# Mutating an antibody Fv against a Rothia DUF2087 protein

The target is a DUF2087 domain-containing protein from Rothia.

Target sequence: MMDNVQNILPVIAALANGESREMYAKVIVQDVPKTPNYRDRKLLARLEAVRLIEKSEDGLWQVTEVFSDYLSLLKSAKNQVTDDVERFLVKGRVHTWPSRAQDKNALLRWILQKSIPASEQFSEREVNERIRRYTDDPALVRRYGVDHGILERDPATQIYRRI

Starting Fv, numbered sequentially along each chain: VH: QVQLQQSGPELVRPGASVKMSCKASGYTHTNLAIHWVKQRPGQALEWIGMIAASYDLFTLNQKFRGKATLNVDKSSNTAYMQLSSLTSEDSAVYYCARLLQGALYWGQGTTLTVSS VL: DIQMTQSPASLSASVGETVTITCRASENIKDQLTWYQQKQGKSPQLLVYNADQLEEGVPSRFSGSGSGTQFSLKINSLQPEDFGGYFCQHHYNGRVTFGGGTKLEVK

Folding the sequences together gives this model.
């Protein structure tokens, strides 16, 4: 349940509702009636269902750590994508390009990200030399970057930069 | 059920700062929310502000901005209020209170006397 | 900002009389009004919450009424221990407003 980033959508949807958001604020400031009316119980149930709130041992409502949990999940998902691409490297270099387009595109983008920092400008020679750390065919990666809008090339100066 | 114990009386000079405490006992969850209230002798009650342990959320009465600073220590269930740049107008009883079920439940008060 | 106007500011009455104290809100606050008694030198004590709900242990001679913008606290057949201060309170999303208070004095 908490292993999928898409599971945050119901949390966002609950807080997009003004009445639910107001009830969430009442939980934060401990202003929930001991005997809530039917509407208040419905709002509390919605907030509990998405794990925004929980009952304490004393039966009082309190907020949870749900946002910290989702933040950790997002960080872990980003790291896993990076590690998955590295399975295509032998001693830090591309030996055989993946046949699946998704994997090939991910590897090409990873190489460009590692080779060409944002906010800097490079000559074509410099771009090729940086990419050559990862492949014997730097022109393939460089052309892919230009063709797919990852790199911008100035035709007058032959200067490259990352978009 | 929840008991609020406030720190003892304070006698301070003008221009100084003072920090008073409000400890909650009989409390078994992490959501402490404490209101602070001023009452000068023979005068009406003035709400100073509130602090909730959740998200360190606080709200101050605009009249007390720059005068009062609220803090909470979750581990000891203790709220603190600091008053700065004291004058004789700050001489009052200061209450902490917990909002529960639409009503405030009050501590015993802390008497502050600002005198040269 | 919601303002609470409490009246009268002071009231003289004898033991056995019935008195009424009022609070007026500047906006509709539904039933979100609370009444307190405060004896001299003491913390406030809860009397009535949610406009008309009597707190456990409070004598039945106390009653609250009203909704919207107009609220009343009634004390039937005053006892000697009922003399002191009274005030109303409104709260909303972490903010609190007090009425100006009423001093109930023996005639």

All structures and binding outcomes here are computational predictions, and none comes from an assay.

## Heavy-chain CDR loops and the target's I28 and Q62

Round 1 makes heavy-chain T30K and L100N in the starting design, our initial template. T30 has no lasting target contact, and L100 only grazes target Q30. Under these mutations, predicted affinity hardly moves. K30 lies against target Q62 and hydrogen-bonds to it through the backbone, while N100 skims target Q30 and L60. Heavy-chain H29 loses its own bond to Q62, so gain and loss may cancel. The template stays.

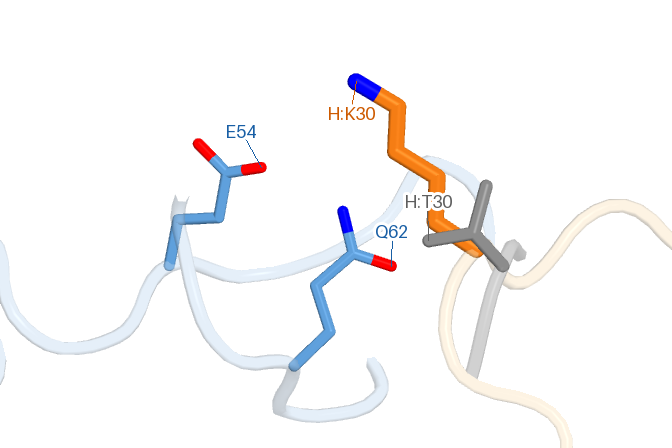
Heavy-chain T30K near target E54 and Q62, with the old side chain gray, the new one orange and target residues blue. In every panel, a dashed line is a polar contact in that particular model; the discussion ignores those that don't recur across predictions.

Round 2 tests heavy-chain S54R, at a CDR-H2 serine that brushes target I28 and V63. As a result of the mutation, predicted affinity decreases sharply. The complex cannot be modelled reliably, so there are no new contacts to read. A long, charged arginine probably fits poorly beside these hydrophobic residues, and it is discarded.

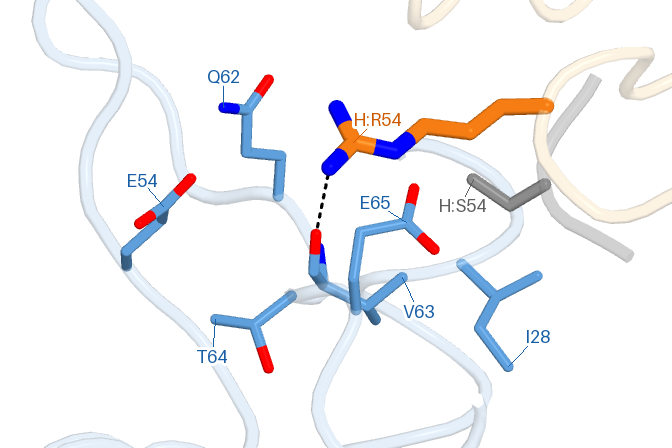
Heavy-chain S54R with target I28, E54, Q62, V63, T64 and E65.

Round 3 combines heavy-chain H29S and S54A. H29 rests against target S56 and hydrogen-bonds to Q62, while S54 lightly touches target I28 and V63. When the pair enters the template, modelled binding improves. S29 keeps the Q62 bond, and A54 settles against I28. A small nonpolar side chain plausibly suits position 54, although the two effects cannot be separated. Both mutations carry forward.

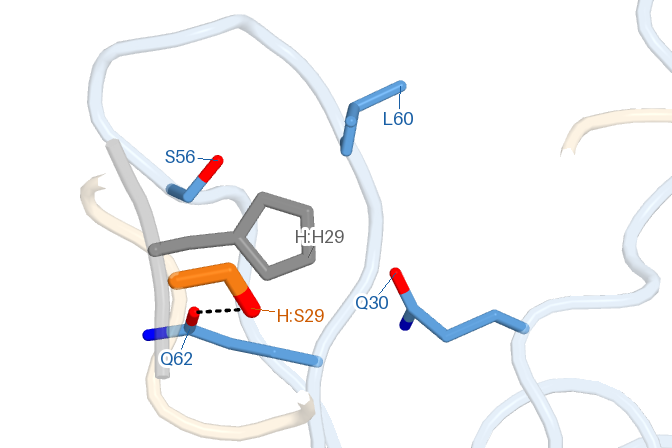
Heavy-chain H29S with target Q30, S56, L60 and Q62.

Round 4 makes heavy-chain L57F, where the leucine contacts target I28. For this variant, predicted affinity rises relative to the template. F57 covers both I28 and V29 on the target helix, and its broad ring likely buries more hydrophobic surface. It joins the template.

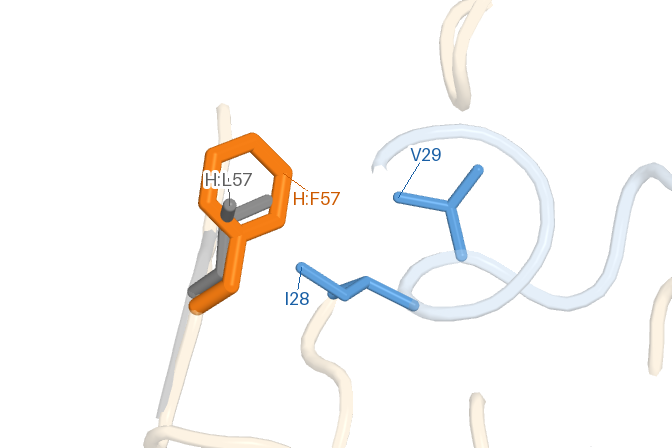
Heavy-chain L57F with target I28 and V29.

## CDR-H3, the light chain and neighboring loops

Round 5 brings heavy-chain Y27W, A54G and G102E together with light-chain G94Y. A54 sits against target I28. The others make only glancing contact: Y27 with target Q30, G102 with target D31, and G94 with target V29 and D31. Under this set, computed affinity moves far downward. No dependable bound arrangement emerges. Replacing glycines may crowd the interface, and glutamate may repel target D31, but no single cause can be assigned. The set is dropped.

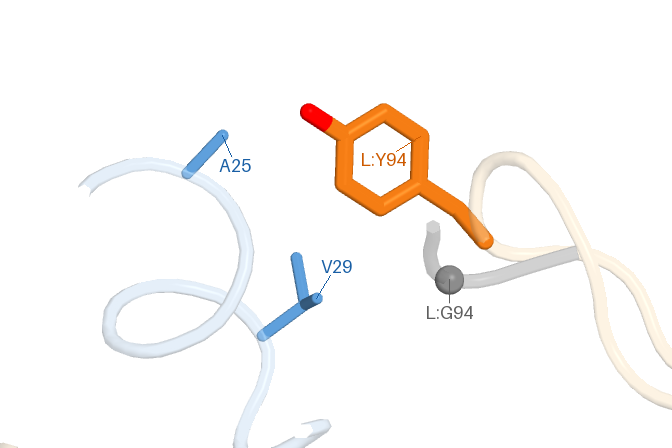
Light-chain G94Y with target A25 and V29.

Round 6 pairs heavy-chain T30S and Q101M. In the current template, the T30 backbone hydrogen-bonds to target Q62, and Q101 lies along target K34. As a result of the pair, expected affinity decreases. S30 retains only a faint Q62 contact, while M101 still meets K34. The lost bond may matter, or a polar residue may better suit the lysine's surroundings. Neither mutation is kept.

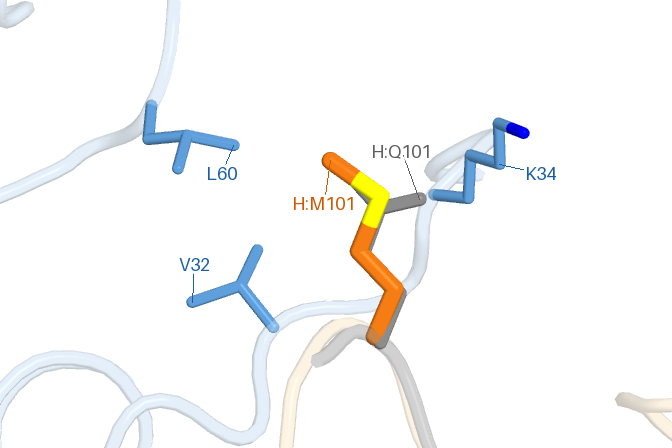
Heavy-chain Q101M with target V32, K34 and L60.

Round 7 tests heavy-chain T28N and Y55M. T28 hydrogen-bonds to target D58 through backbone and side chain. Y55 hydrogen-bonds to target Y24 and nestles against Y24, I28 and V63. When these mutations are introduced, predicted binding declines. N28 lets go of the target, M55 holds only I28, and heavy-chain T30 loses its Q62 bond. New contacts from heavy-chain N31 to target Q30 and from heavy-chain A52 to target I28 apparently fail to compensate. The template is unchanged.

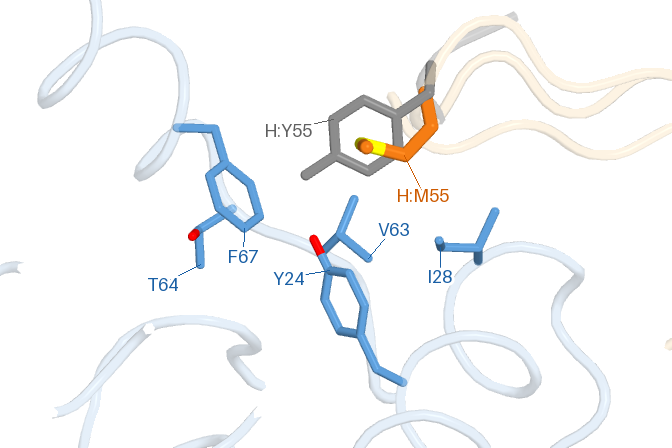
Heavy-chain Y55M with target Y24, I28, V63, T64 and F67.

Round 8 makes heavy-chain M50Y, Q101D and G102W, plus light-chain N93S. M50 contacts target V29, Q101 contacts target K34, and G102 grazes target D31. N93 loosely borders target E22, K26, V29 and D31. For this variant, predicted affinity falls steeply. Y50 still meets V29, D101 bonds to the K34 backbone, W102 reaches target P33, and the S93 backbone bonds to D31. Heavy-chain N31 gains a bond to target Q30 as T30 loses its bond to Q62. These contacts do not explain so large a drop, though the added aromatic bulk could strain the fit. All are set aside.

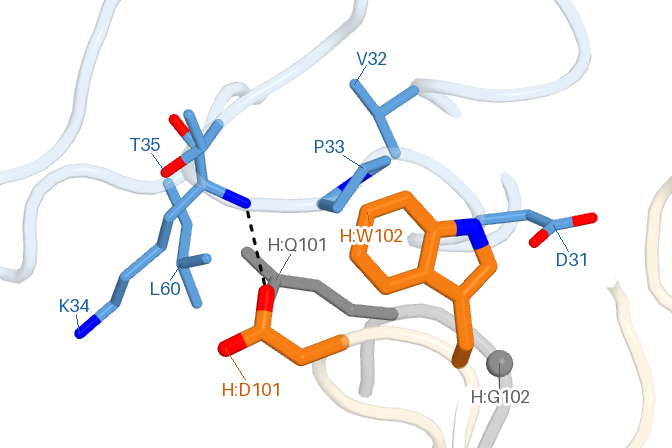
Heavy-chain Q101D and G102W with target D31, V32, P33, K34, T35 and L60.

Round 9 combines heavy-chain Y55G with light-chain D31K. Y55 engages target Y24, I28 and V63, whereas light-chain D31 has no persistent partner on the target. Under the pair, modelled affinity moves strongly downward. Neither G55 nor K31 holds a target contact, and the heavy-chain bond from T30 to target Q62 again gives way to one from N31 to target Q30. Removing the tyrosine ring is the likelier cause, since it leaves a hydrophobic patch uncovered. The template stays.

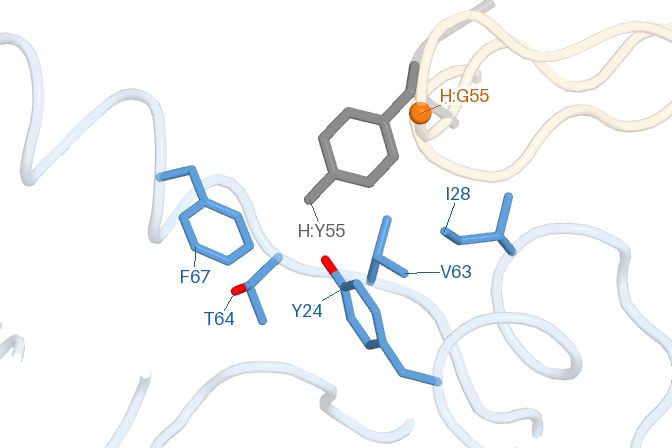
Heavy-chain Y55G with target Y24, I28, V63, T64 and F67.

## The target's strands and the adjoining aromatic patch

Round 10 tests heavy-chain N31Q and L99M. N31 rests against target Q30 and Q62, and L99 against target D31. As a result of these mutations, predicted affinity increases. Q31 contacts target Q62 and V63 and hydrogen-bonds to the V63 backbone, although heavy-chain T30 loses its Q62 bond. M99 only skims target V29, Q30 and D31. Glutamine's extra methylene may provide the reach to the strand, but its contribution is not isolated. Both enter the template.

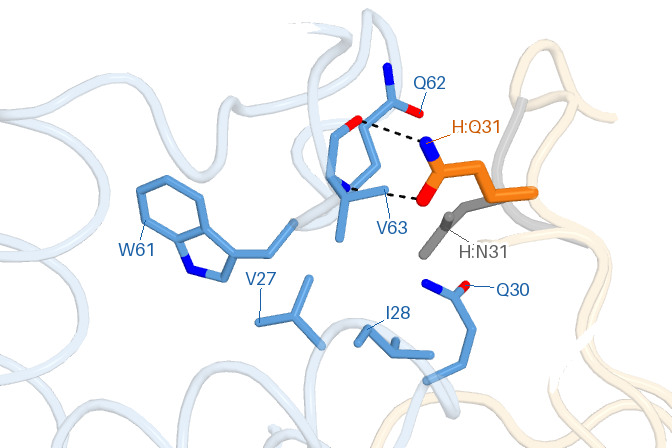
Heavy-chain N31Q with target V27, I28, Q30, W61, Q62 and V63.

Round 11 makes heavy-chain T30R alone, at a threonine now without a stable target contact. When it is introduced, computed binding holds about steady. R30 forms a salt bridge with target E54 and bonds to the V63 backbone. Meanwhile, heavy-chain T28 releases target D58 and heavy-chain S29 releases target Q62. The loop seems to exchange one attachment for another of similar worth, and the template keeps T30.

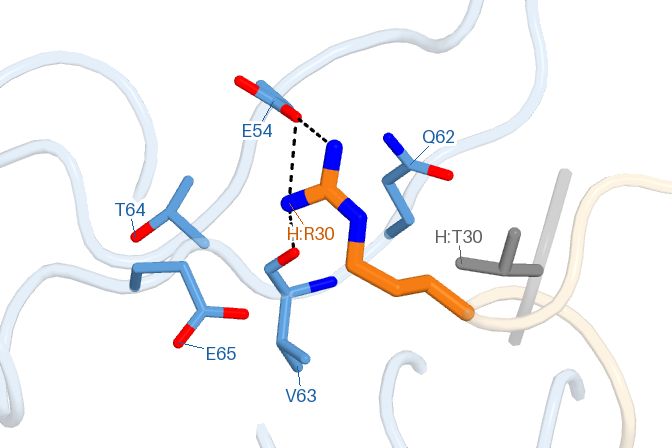
Heavy-chain T30R with target E54, Q62, V63, T64 and E65.

Round 12 pairs heavy-chain Y55F and L100R. Y55 has its hydrogen bond to target Y24 and its packing with Y24, I28 and V63, while L100 now leans on target L60. For this variant, expected affinity falls. F55 preserves the packing but lacks the hydroxyl for the bond. R100 only brushes target Q30, K34 and L60, and heavy-chain M99 gains contact with target D31. Either the missing bond or a positive charge near K34 in place of hydrophobic contact could be responsible. Neither mutation is retained.

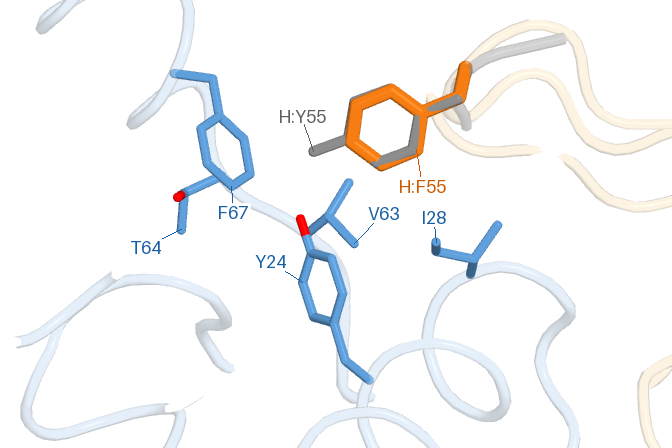
Heavy-chain Y55F with target Y24, I28, V63, T64 and F67.

Round 13 makes heavy-chain Q31N, A33S, Y55F and Q101N. On the target, Q31 engages Q62 and V63, A33 meets Q30, Y55 holds Y24, I28 and V63, and Q101 meets K34. Under this set, predicted affinity moves downward. S33 and N101 add bonds to the target backbone at V29 and K34, respectively, and F55 extends to target F67. However, N31 no longer reaches V63, F55 cannot bond to Y24, and light-chain Y92 loses its bond to target E22. The losses appear to outweigh the gains, and the template stands.

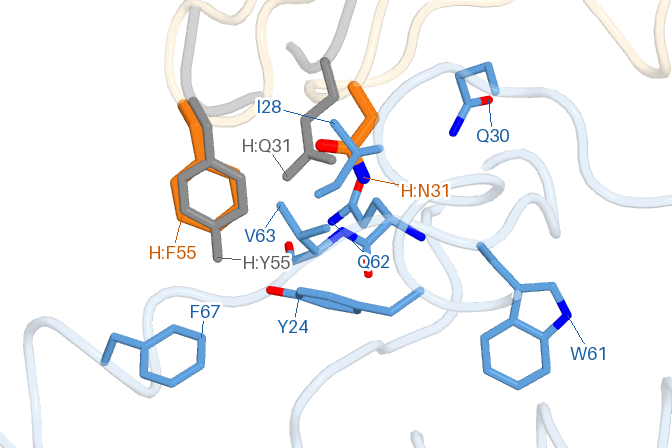
Heavy-chain Y55F and Q31N with target Y24, I28, Q30, W61, Q62, V63 and F67.

## The ends of CDR-H1 and the light-chain edge

Round 14 combines heavy-chain Y27N, T30R and L100I with light-chain D31K. Y27 grazes target D58 and L100 contacts target L60, while T30 and light-chain D31 have no steady partners. As a result of the combination, modelled affinity increases. R30 again pairs with target E54 and bonds to the V63 backbone, and it now also lies against Q62. Heavy-chain Q31 gains target S56 and L60, and heavy-chain A54 gains target V63. N27, I100 and K31 keep their predecessors' contact patterns, and heavy-chain T28 and S29 lose their bonds as in round 11. Because T30R alone is roughly neutral, the gain likely depends on its companions, perhaps through a closer fit to the strands. All four carry forward.

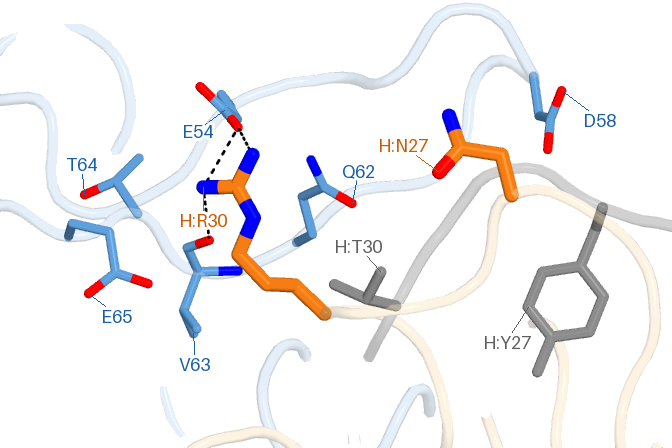
Heavy-chain T30R and Y27N with target E54, D58, Q62, V63, T64 and E65.

Round 15 tests heavy-chain N27Y and light-chain G94A. N27 lightly touches target D58, and G94 lightly touches target V29. When the pair enters the template, predicted binding declines. Y27 remains marginal at D58, while A94 and heavy-chain A33 both gain packing with V29. The contacts do not account for the decline. Either loop may prefer its previous residue for reasons of shape, and both mutations are dropped.

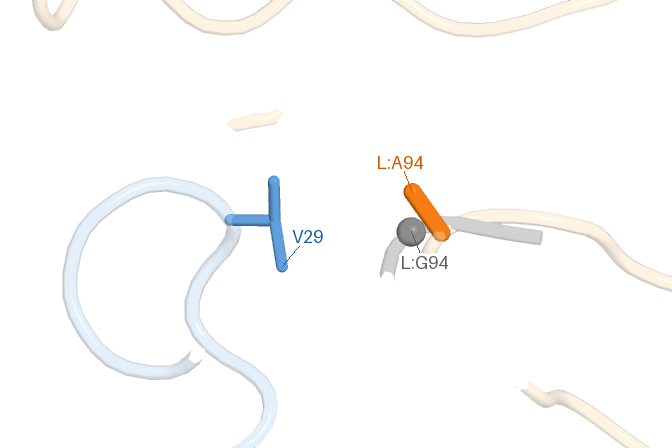
Light-chain G94A with target V29.

## The resulting interface

The best design is the round 14 template, with a confidently modelled interface and predicted binding far better than the start. It carries heavy-chain Y27N, H29S, T30R, N31Q, S54A, L57F, L99M and L100I, plus light-chain D31K.

Final sequence: VH: QVQLQQSGPELVRPGASVKMSCKASGNTSRQLAIHWVKQRPGQALEWIGMIAAAYDFFTLNQKFRGKATLNVDKSSNTAYMQLSSLTSEDSAVYYCARMIQGALYWGQGTTLTVSS VL: DIQMTQSPASLSASVGETVTITCRASENIKKQLTWYQQKQGKSPQLLVYNADQLEEGVPSRFSGSGSGTQFSLKINSLQPEDFGGYFCQHHYNGRVTFGGGTKLEVK

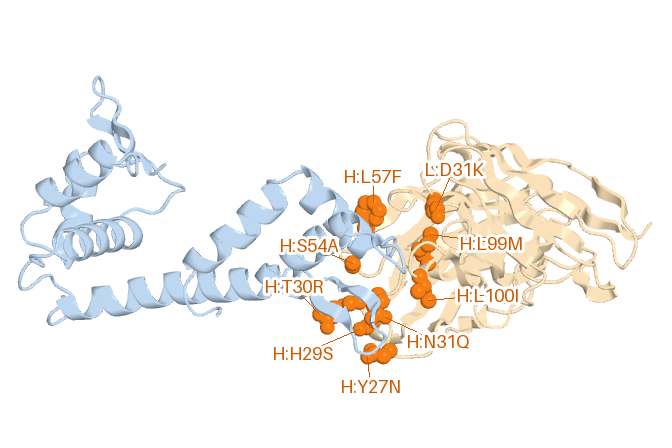
The whole final complex, with the target pale blue, the binder pale orange and side chains that differ from the start as orange spheres.

The predictions favor hydrophobic cover from the heavy chain over target Y24, I28, V29 and V63. Small alanines at 52 and 54, methionine at 50 and phenylalanine at 57 supply it, along with tyrosine at 55, whose hydroxyl also bonds to Y24. Every variant replacing that tyrosine fares worse, though each includes other mutations.

Along the target's strands, the models favor long polar side chains: heavy-chain Q31 reaching S56 and Q62, and R30 pairing with E54 when accompanied by the other round 14 changes. Aliphatic heavy-chain I100 suits target L60. Around the target's Q30 to K34 loop, heavy-chain A33 and M99 contact Q30, Q101 and G102 form backbone bonds to it, and Q101 also meets K34. Light-chain Y49, H91 and Y92 complete the interface at target K34, D31 and E22, respectively.

The predictions argue most directly against arginine at heavy-chain 54. With less certainty, since these changes come in groups, they also disfavor removing the ring at heavy-chain 55, placing arginine at heavy-chain 100, and enlarging the glycines at heavy-chain 102 and light-chain 94.